Our target was a DUF4160 domain-containing protein from Sulfobacillus thermosulfidooxidans, and the site was a helical stretch together with its neighbouring loops.

The target sequence, possibly one domain of the full protein, was: MPKIAEWGRIRIYMYYPPKEHPPCHIHIKGIGCEVSVDFLGNILKGISICFSTSEWKNVMNWINNHQKELQENCTRAQNHRNLNSIPYP

The binder began as this antibody Fv: VH: EVKLVESGGGLVQPGGSLRLSCATSGFTSNLILLAWVRQPPGKALEWLAFIIASPNIATTDYSASVKGRFTISRDNSQSILYLQMNTLRAEDSATYYCARDSDETDAMAYWGQGTLVTVSA VL: QVLMTQTPLSLPVSLGDQASISCRSSQSLVLSGGVTYLEWYLQKPGQSPKLLIYKVSNRFSGVPDRFSGSGSGTDFTLKISRVEAEDLGVYYCFQTSTRPPTFGGGTKLEIK

Predicted structure:
Amino acid sequence: MPKIAEWGRIRIYMYYPPKEHPPCHIHIKGIGCEVSVDFLGNILKGISICFSTSEWKNVMNWINNHQKELQENCTRAQNHRNLNSIPYP
Amino acid sequence: EVKLVESGGGLVQPGGSLRLSCATSGFTSNLILLAWVRQPPGKALEWLAFIIASPNIATTDYSASVKGRFTISRDNSQSILYLQMNTLRAEDSATYYCARDSDETDAMAYWGQGTLVTVSA
Amino acid sequence: QVLMTQTPLSLPVSLGDQASISCRSSQSLVLSGGVTYLEWYLQKPGQSPKLLIYKVSNRFSGVPDRFSGSGSGTDFTLKISRVEAEDLGVYYCFQTSTRPPTFGGGTKLEIK
């Protein structure tokens, strides 16, 4: 599963099909926790409580800032192409 | 200039409901973190909830003391955030503040003036 | 939840004194990246709280340099080098390193 971003203890991944089907989403990993969210920030699986308030806000801000890059990576994943790293913030 | 204004406080009976508003202006960021904090008369501040919001994002969290009874929502313009308070109890009597972070600090840099909620029989 | 304990509860001072306020957390606030989200707020009589210090030791814009924050792990201190009348009120520490965010119980700085 390719890592598409990281900062602090946060690591962000996107799966290739067929492991998961649409809608487009990402996996946010920290120490001892994992949460999947769509590009609107809705939690699809897991709970976010193990991330600090600022960590969680920073993830939401990153999603908000990189909507186009996230959508491009989702399209690339559907076509089995290498994913682009997305910068922080 | 950043400005937060709470409204909607008042007197309510136990078991009742009340909706507080936080009107926001002067913000330039697309994404905000807004917290609700309360203070019973003569007592300490208590964090209640936050919302992290932009046109595309809305995610919330609540303290155990209010989870299931209080709900944050927003209007379509995102200029007004609401705190719906249901099943009110005497211990919910407090001044309620909304507070907003700044990107520079990751801390509650901006506060409203507060609105008083009194829950009494 | 992380318990934040402030001491003293009340701190009577004369103007011009140094004041020192302690905040202790029930667990370490240091995240694995080294960041600590520990803040100090002042609530003057009849006013809303105002941010003084963020991330342990950084003064917010407009806060006089007589305020300084320090500490690590579980023990944090706010110092005021020369107390002025405008500094009177209740000081709160606040942490957001561990959810839910929690305030300390407050320390009232008042005239002797």

All structures and outcomes here were computed, and none was confirmed by experiment. Binder residues carry HC or LC, for heavy or light chain, and are numbered sequentially along each chain; residues without a prefix are the target's.

In the starting model, HC I52 lay against W56, K57 and M60, and HC I57 against L40, M60, I63 and N64. HC D101 and HC D103 formed salt bridges with K57, while the light chain met the beginning of the helix and the loop before it.

In round one, the replacements HC F50Y and HC N56D ranked far worse than the start. HC F50 had rested on T53, and HC N56 had only grazed L40, N64 and Q67. The variant could not be placed reliably, so the costs of the added hydroxyl and the new negative charge remained unresolved.

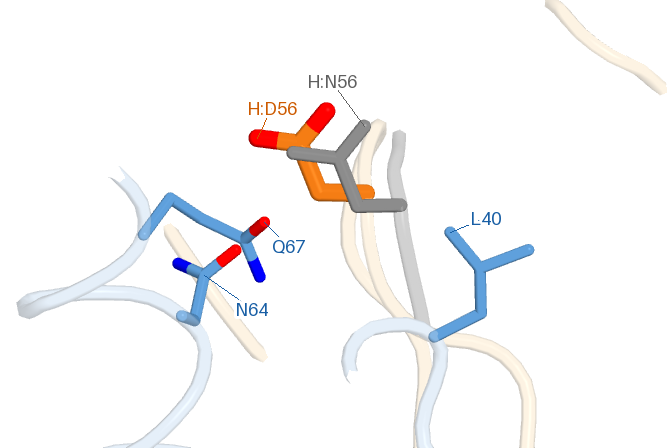
HC N56D beside L40, N64 and Q67, with the old side chain in gray, the new one in orange and target residues in blue. Dashes in these pictures mark polar contacts in a single prediction; the description keeps to bonds found in a majority of the models.

Round two paired HC I52W with LC S32E and also ranked far worse. LC S32 had merely brushed R9 and I31, whereas HC I52 sat directly against the helix. Tryptophan may have been too bulky there, though no trustworthy complex emerged to show it.

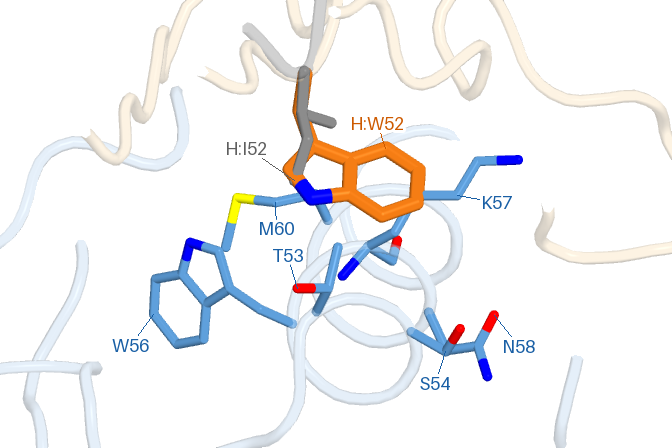
HC I52W laid onto the earlier design's pose, near W56, K57 and M60.

Round three tried HC I52V with LC S32V, and the design again ranked far worse, with its position on the target uncertain. Valine is one carbon smaller than isoleucine and might have covered W56, K57 and M60 less fully, but the light-chain replacement could have contributed too.

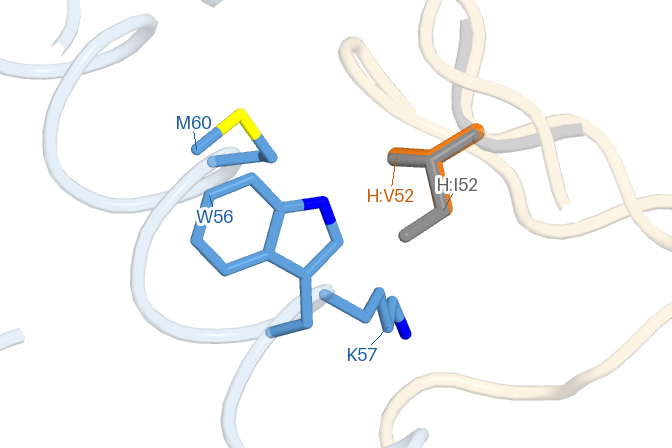
HC I52V beside W56, K57 and M60.

Round four combined HC N56R with LC T98K and ranked better. Where asparagine had scarcely reached the target, the longer arginine settled against Q67. LC position 98 made no lasting contact before or after. The extra reach was a plausible explanation, although both replacements added positive charge and neither was tested alone. Both were carried forward in the running best.

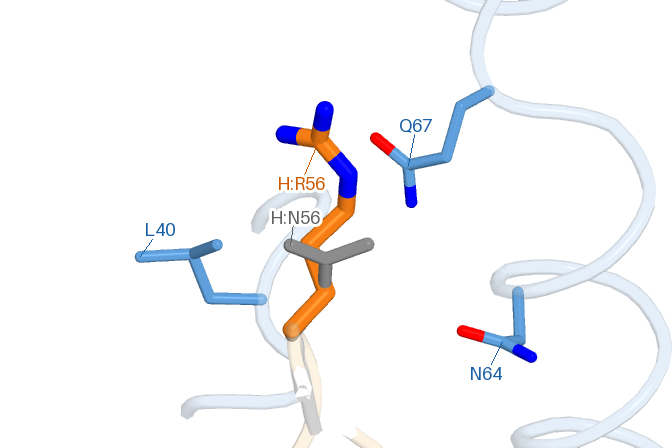
HC N56R beside L40, N64 and Q67.

In round five, HC R56Q and HC T59D ranked far worse than that running best. No dependable arrangement was found. The pair removed the arginine lying on Q67 and put a carboxylate where threonine had touched M60, probably an uncomfortable neighbour for a charge that prefers water.

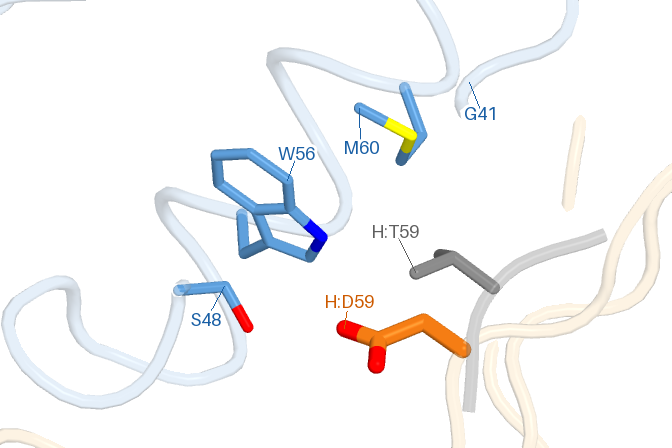
HC T59D among G41, S48, W56 and M60.

Round six, HC I57A with LC L31M, ranked far worse. Isoleucine had spanned L40, M60, I63 and N64, but alanine reached only G41. HC I52 also lost W56, and HC S54 lost its hydrogen bond to N64. On the light chain, leucine had leaned on E55, which methionine only skimmed. Some contacts appeared elsewhere, but they apparently could not compensate for uncovering a largely hydrophobic patch and loosening the light chain's contact.

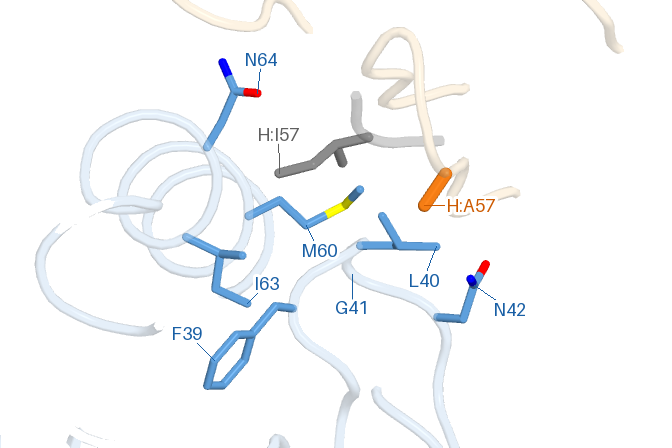
HC I57A near L40, G41, M60, I63 and N64.

With HC I32P and LC R99I, round seven ranked worse. Arginine's hydrogen bonds to S48 gave way to isoleucine lying against S48, F51, S52, T53 and W56, with a backbone hydrogen bond to F51. HC position 32 stayed marginal to K57, yet HC L31 lost K57 and HC F50 lost T53. Proline may have distorted its loop enough to outweigh the new packing.

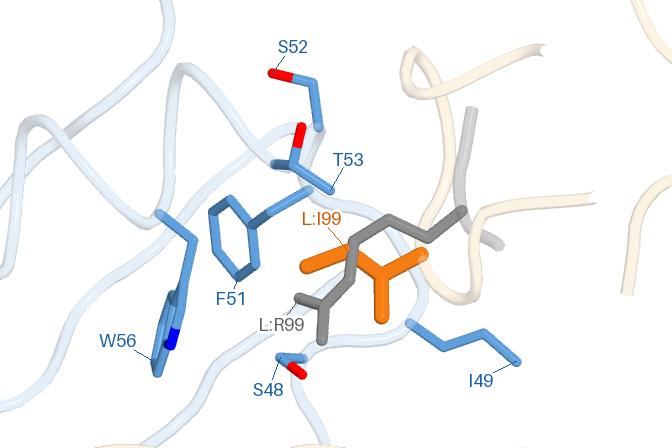
LC R99I beside S48, F51, T53 and W56.

Round eight brought HC T59V and LC R99N, which ranked worse as well. Valine kept M60 and added G41. Asparagine hydrogen-bonded to T53 and the F51 backbone, but gave up arginine's bonds to S48 and its packing with I49 and S52. The short polar side chain may have covered this loop less well, though the contacts did not settle the matter.

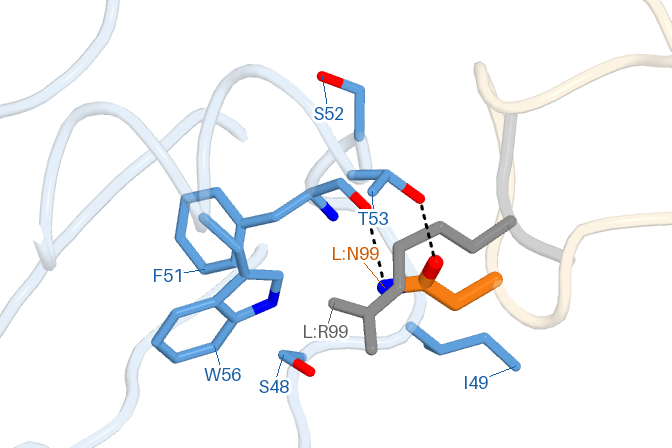
LC R99N beside S48, I49, F51 and T53.

Round nine joined HC D103R to LC R99F, and the result ranked far worse. The salt bridge from HC D103 to K57 disappeared, and the incoming arginine found no stable partner. Phenylalanine retained I49 but lost S48 and S52. Reversing a charge beside the target's lysine was a likely cost, possibly compounded by the losses at the loop.

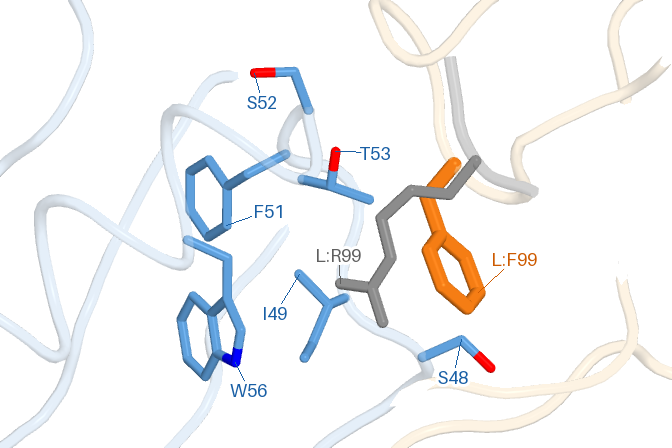
LC R99F beside S48, I49 and S52.

In round ten, HC S29A with HC I52V ranked worse. Alanine lost a faint touch on N64, while valine held K57 and M60 but no longer reached W56. Although HC F50 picked up W56, the result suggested that isoleucine fitted this spot better, consistent with round three.

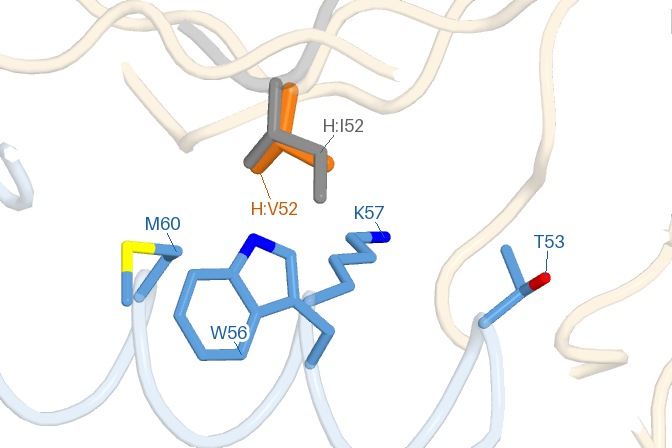
HC I52V near T53, W56, K57 and M60.

Round eleven's replacements, HC F50W and HC I57T, ranked far worse and yielded no convincing complex. One enlarged the ring next to T53, and the other put a smaller, polar side chain where isoleucine had met L40, M60 and I63. Crowding and lost hydrophobic contact were both possible causes.

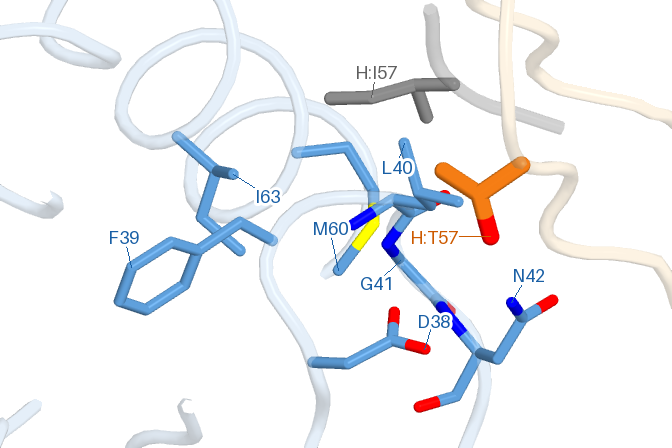
HC I57T laid onto the earlier design's pose, near L40, M60 and I63.

For round twelve, HC I32L came with HC D106Y, and the pair ranked far worse. Leucine lost a marginal contact with K57. Tyrosine lay against S54, K57 and N58 and hydrogen-bonded to N58, where aspartate had hardly engaged the target. These gains did not explain the outcome; perhaps the negative charge near K57, or the shape of either loop, mattered more.

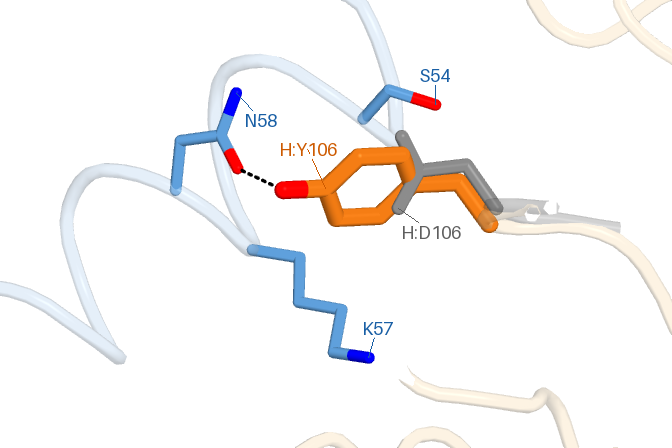
HC D106Y beside S54, K57 and N58.

Round thirteen introduced HC L31V and HC S54L and ranked far worse. The shorter valine lost M60. The new leucine reached M60, N61 and N64, but could not make serine's hydrogen bond to N64. Added hydrophobic bulk seemed a poor exchange for that bond and the original packing.

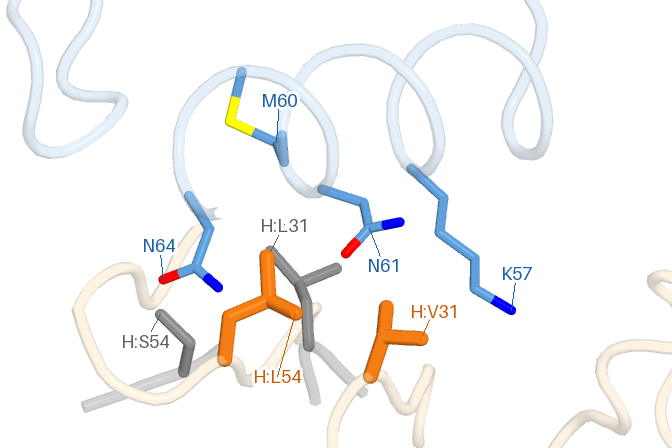
HC L31V and HC S54L beside K57, M60, N61 and N64.

When round fourteen combined HC S29A with HC L33Y, the design ranked far worse. The serine had been at the fringe of N64, and the leucine at the fringe of T53 and K57. A large ring may not have fitted so near the helix, but without a reliable structure that remained a guess.

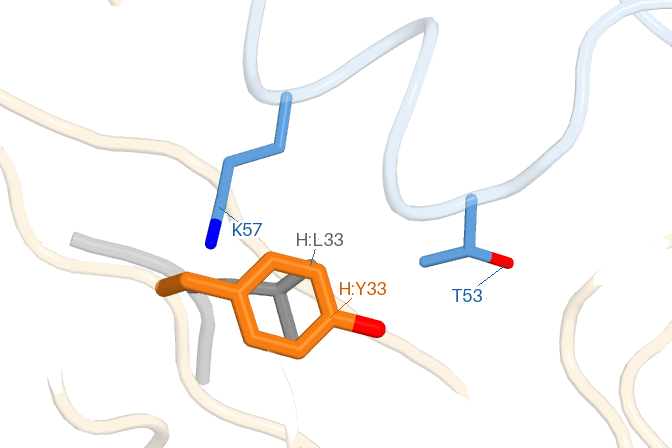
HC L33Y beside T53 and K57.

Round fifteen put HC F50Y together with LC S32E, and they ranked worse. Tyrosine rested on T53 just as phenylalanine had. Serine had been touching R9 in the running best, whereas glutamate lay against I31 and formed no salt bridge with R9. Neither new polar group gained a hydrogen bond to the target, which may have left the cost of shedding water unpaid.

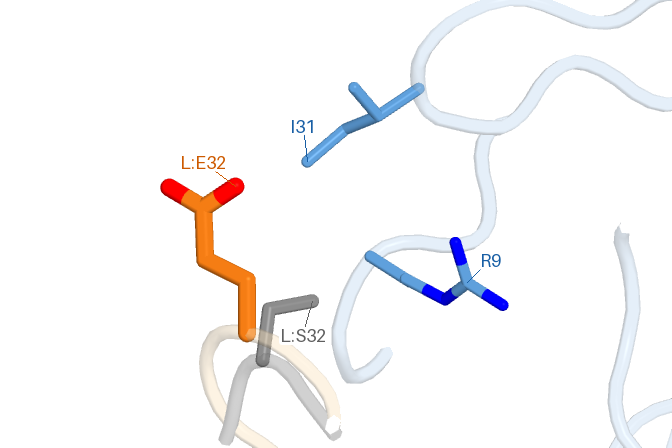
LC S32E beside R9 and I31.

Round sixteen paired HC A53T with LC R99I and ranked better, so both were kept. Isoleucine traded the S48 hydrogen bonds for packing across I49, F51, S52, T53 and W56, plus a backbone bond to F51. HC T53 had no persistent target contact, but nearby HC A58 and HC T59 gained hydrogen bonds to the backbones of L40 and G41, respectively. Since LC R99I had ranked worse alongside HC I32P, its companion evidently mattered: the proline may have hurt, the threonine may have helped, or both.

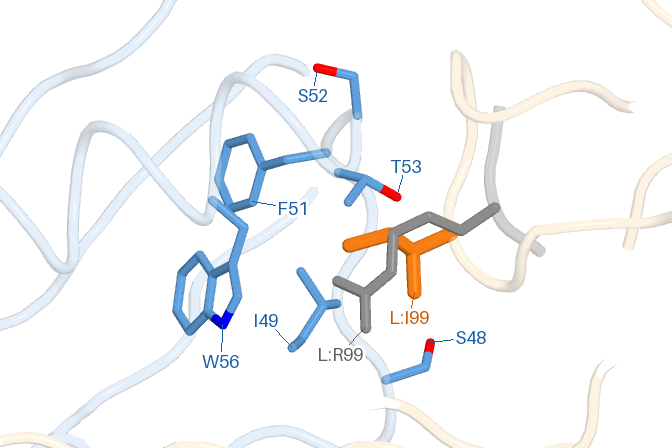
LC R99I beside I49, F51, S52, T53 and W56.

That design was the overall best, carrying HC A53T, HC N56R, LC T98K and LC R99I. It ranked far better than the start, and its interface was predicted with confidence.

Its sequence was: VH: EVKLVESGGGLVQPGGSLRLSCATSGFTSNLILLAWVRQPPGKALEWLAFIITSPRIATTDYSASVKGRFTISRDNSQSILYLQMNTLRAEDSATYYCARDSDETDAMAYWGQGTLVTVSA VL: QVLMTQTPLSLPVSLGDQASISCRSSQSLVLSGGVTYLEWYLQKPGQSPKLLIYKVSNRFSGVPDRFSGSGSGTDFTLKISRVEAEDLGVYYCFQTSKIPPTFGGGTKLEIK

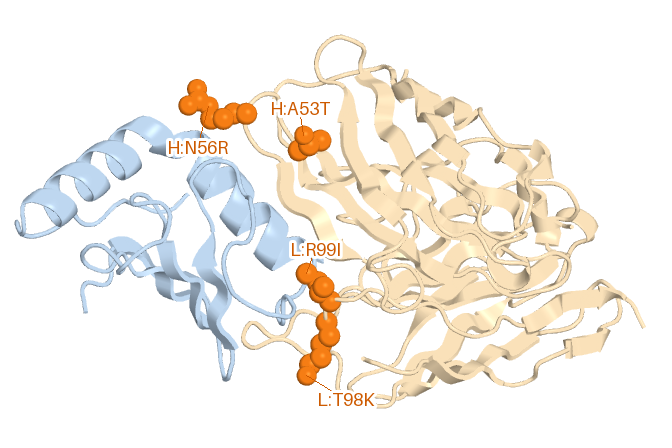
The whole final complex, with the target in pale blue, the binder in pale orange and side chains that differ from the start as orange spheres.

So what did this target want? The predictions favored medium-sized aliphatic side chains around M60: isoleucine at HC positions 52 and 57, and leucine at HC position 31, with HC F50 against neighbouring W56. Around that core, they favored acidic HC D101 and HC D103 facing K57, small hydroxyl-bearing HC S54 and HC T59 facing N64 and G41, and the long HC R56 reaching Q67. The light chain held F51 through T53 by backbone hydrogen bonds, with LC Y37 bonding to S54 and, in the company of HC T53, a hydrophobic LC I99 against I49, F51 and W56.

Because replacements always came in pairs, the things to avoid remained inferences. The predictions disfavored designs that shrank or enlarged the hydrophobic core residues, put a charge beside M60, removed acidic residues near K57, or gave up the hydrogen bond to N64, even when new contacts appeared in exchange.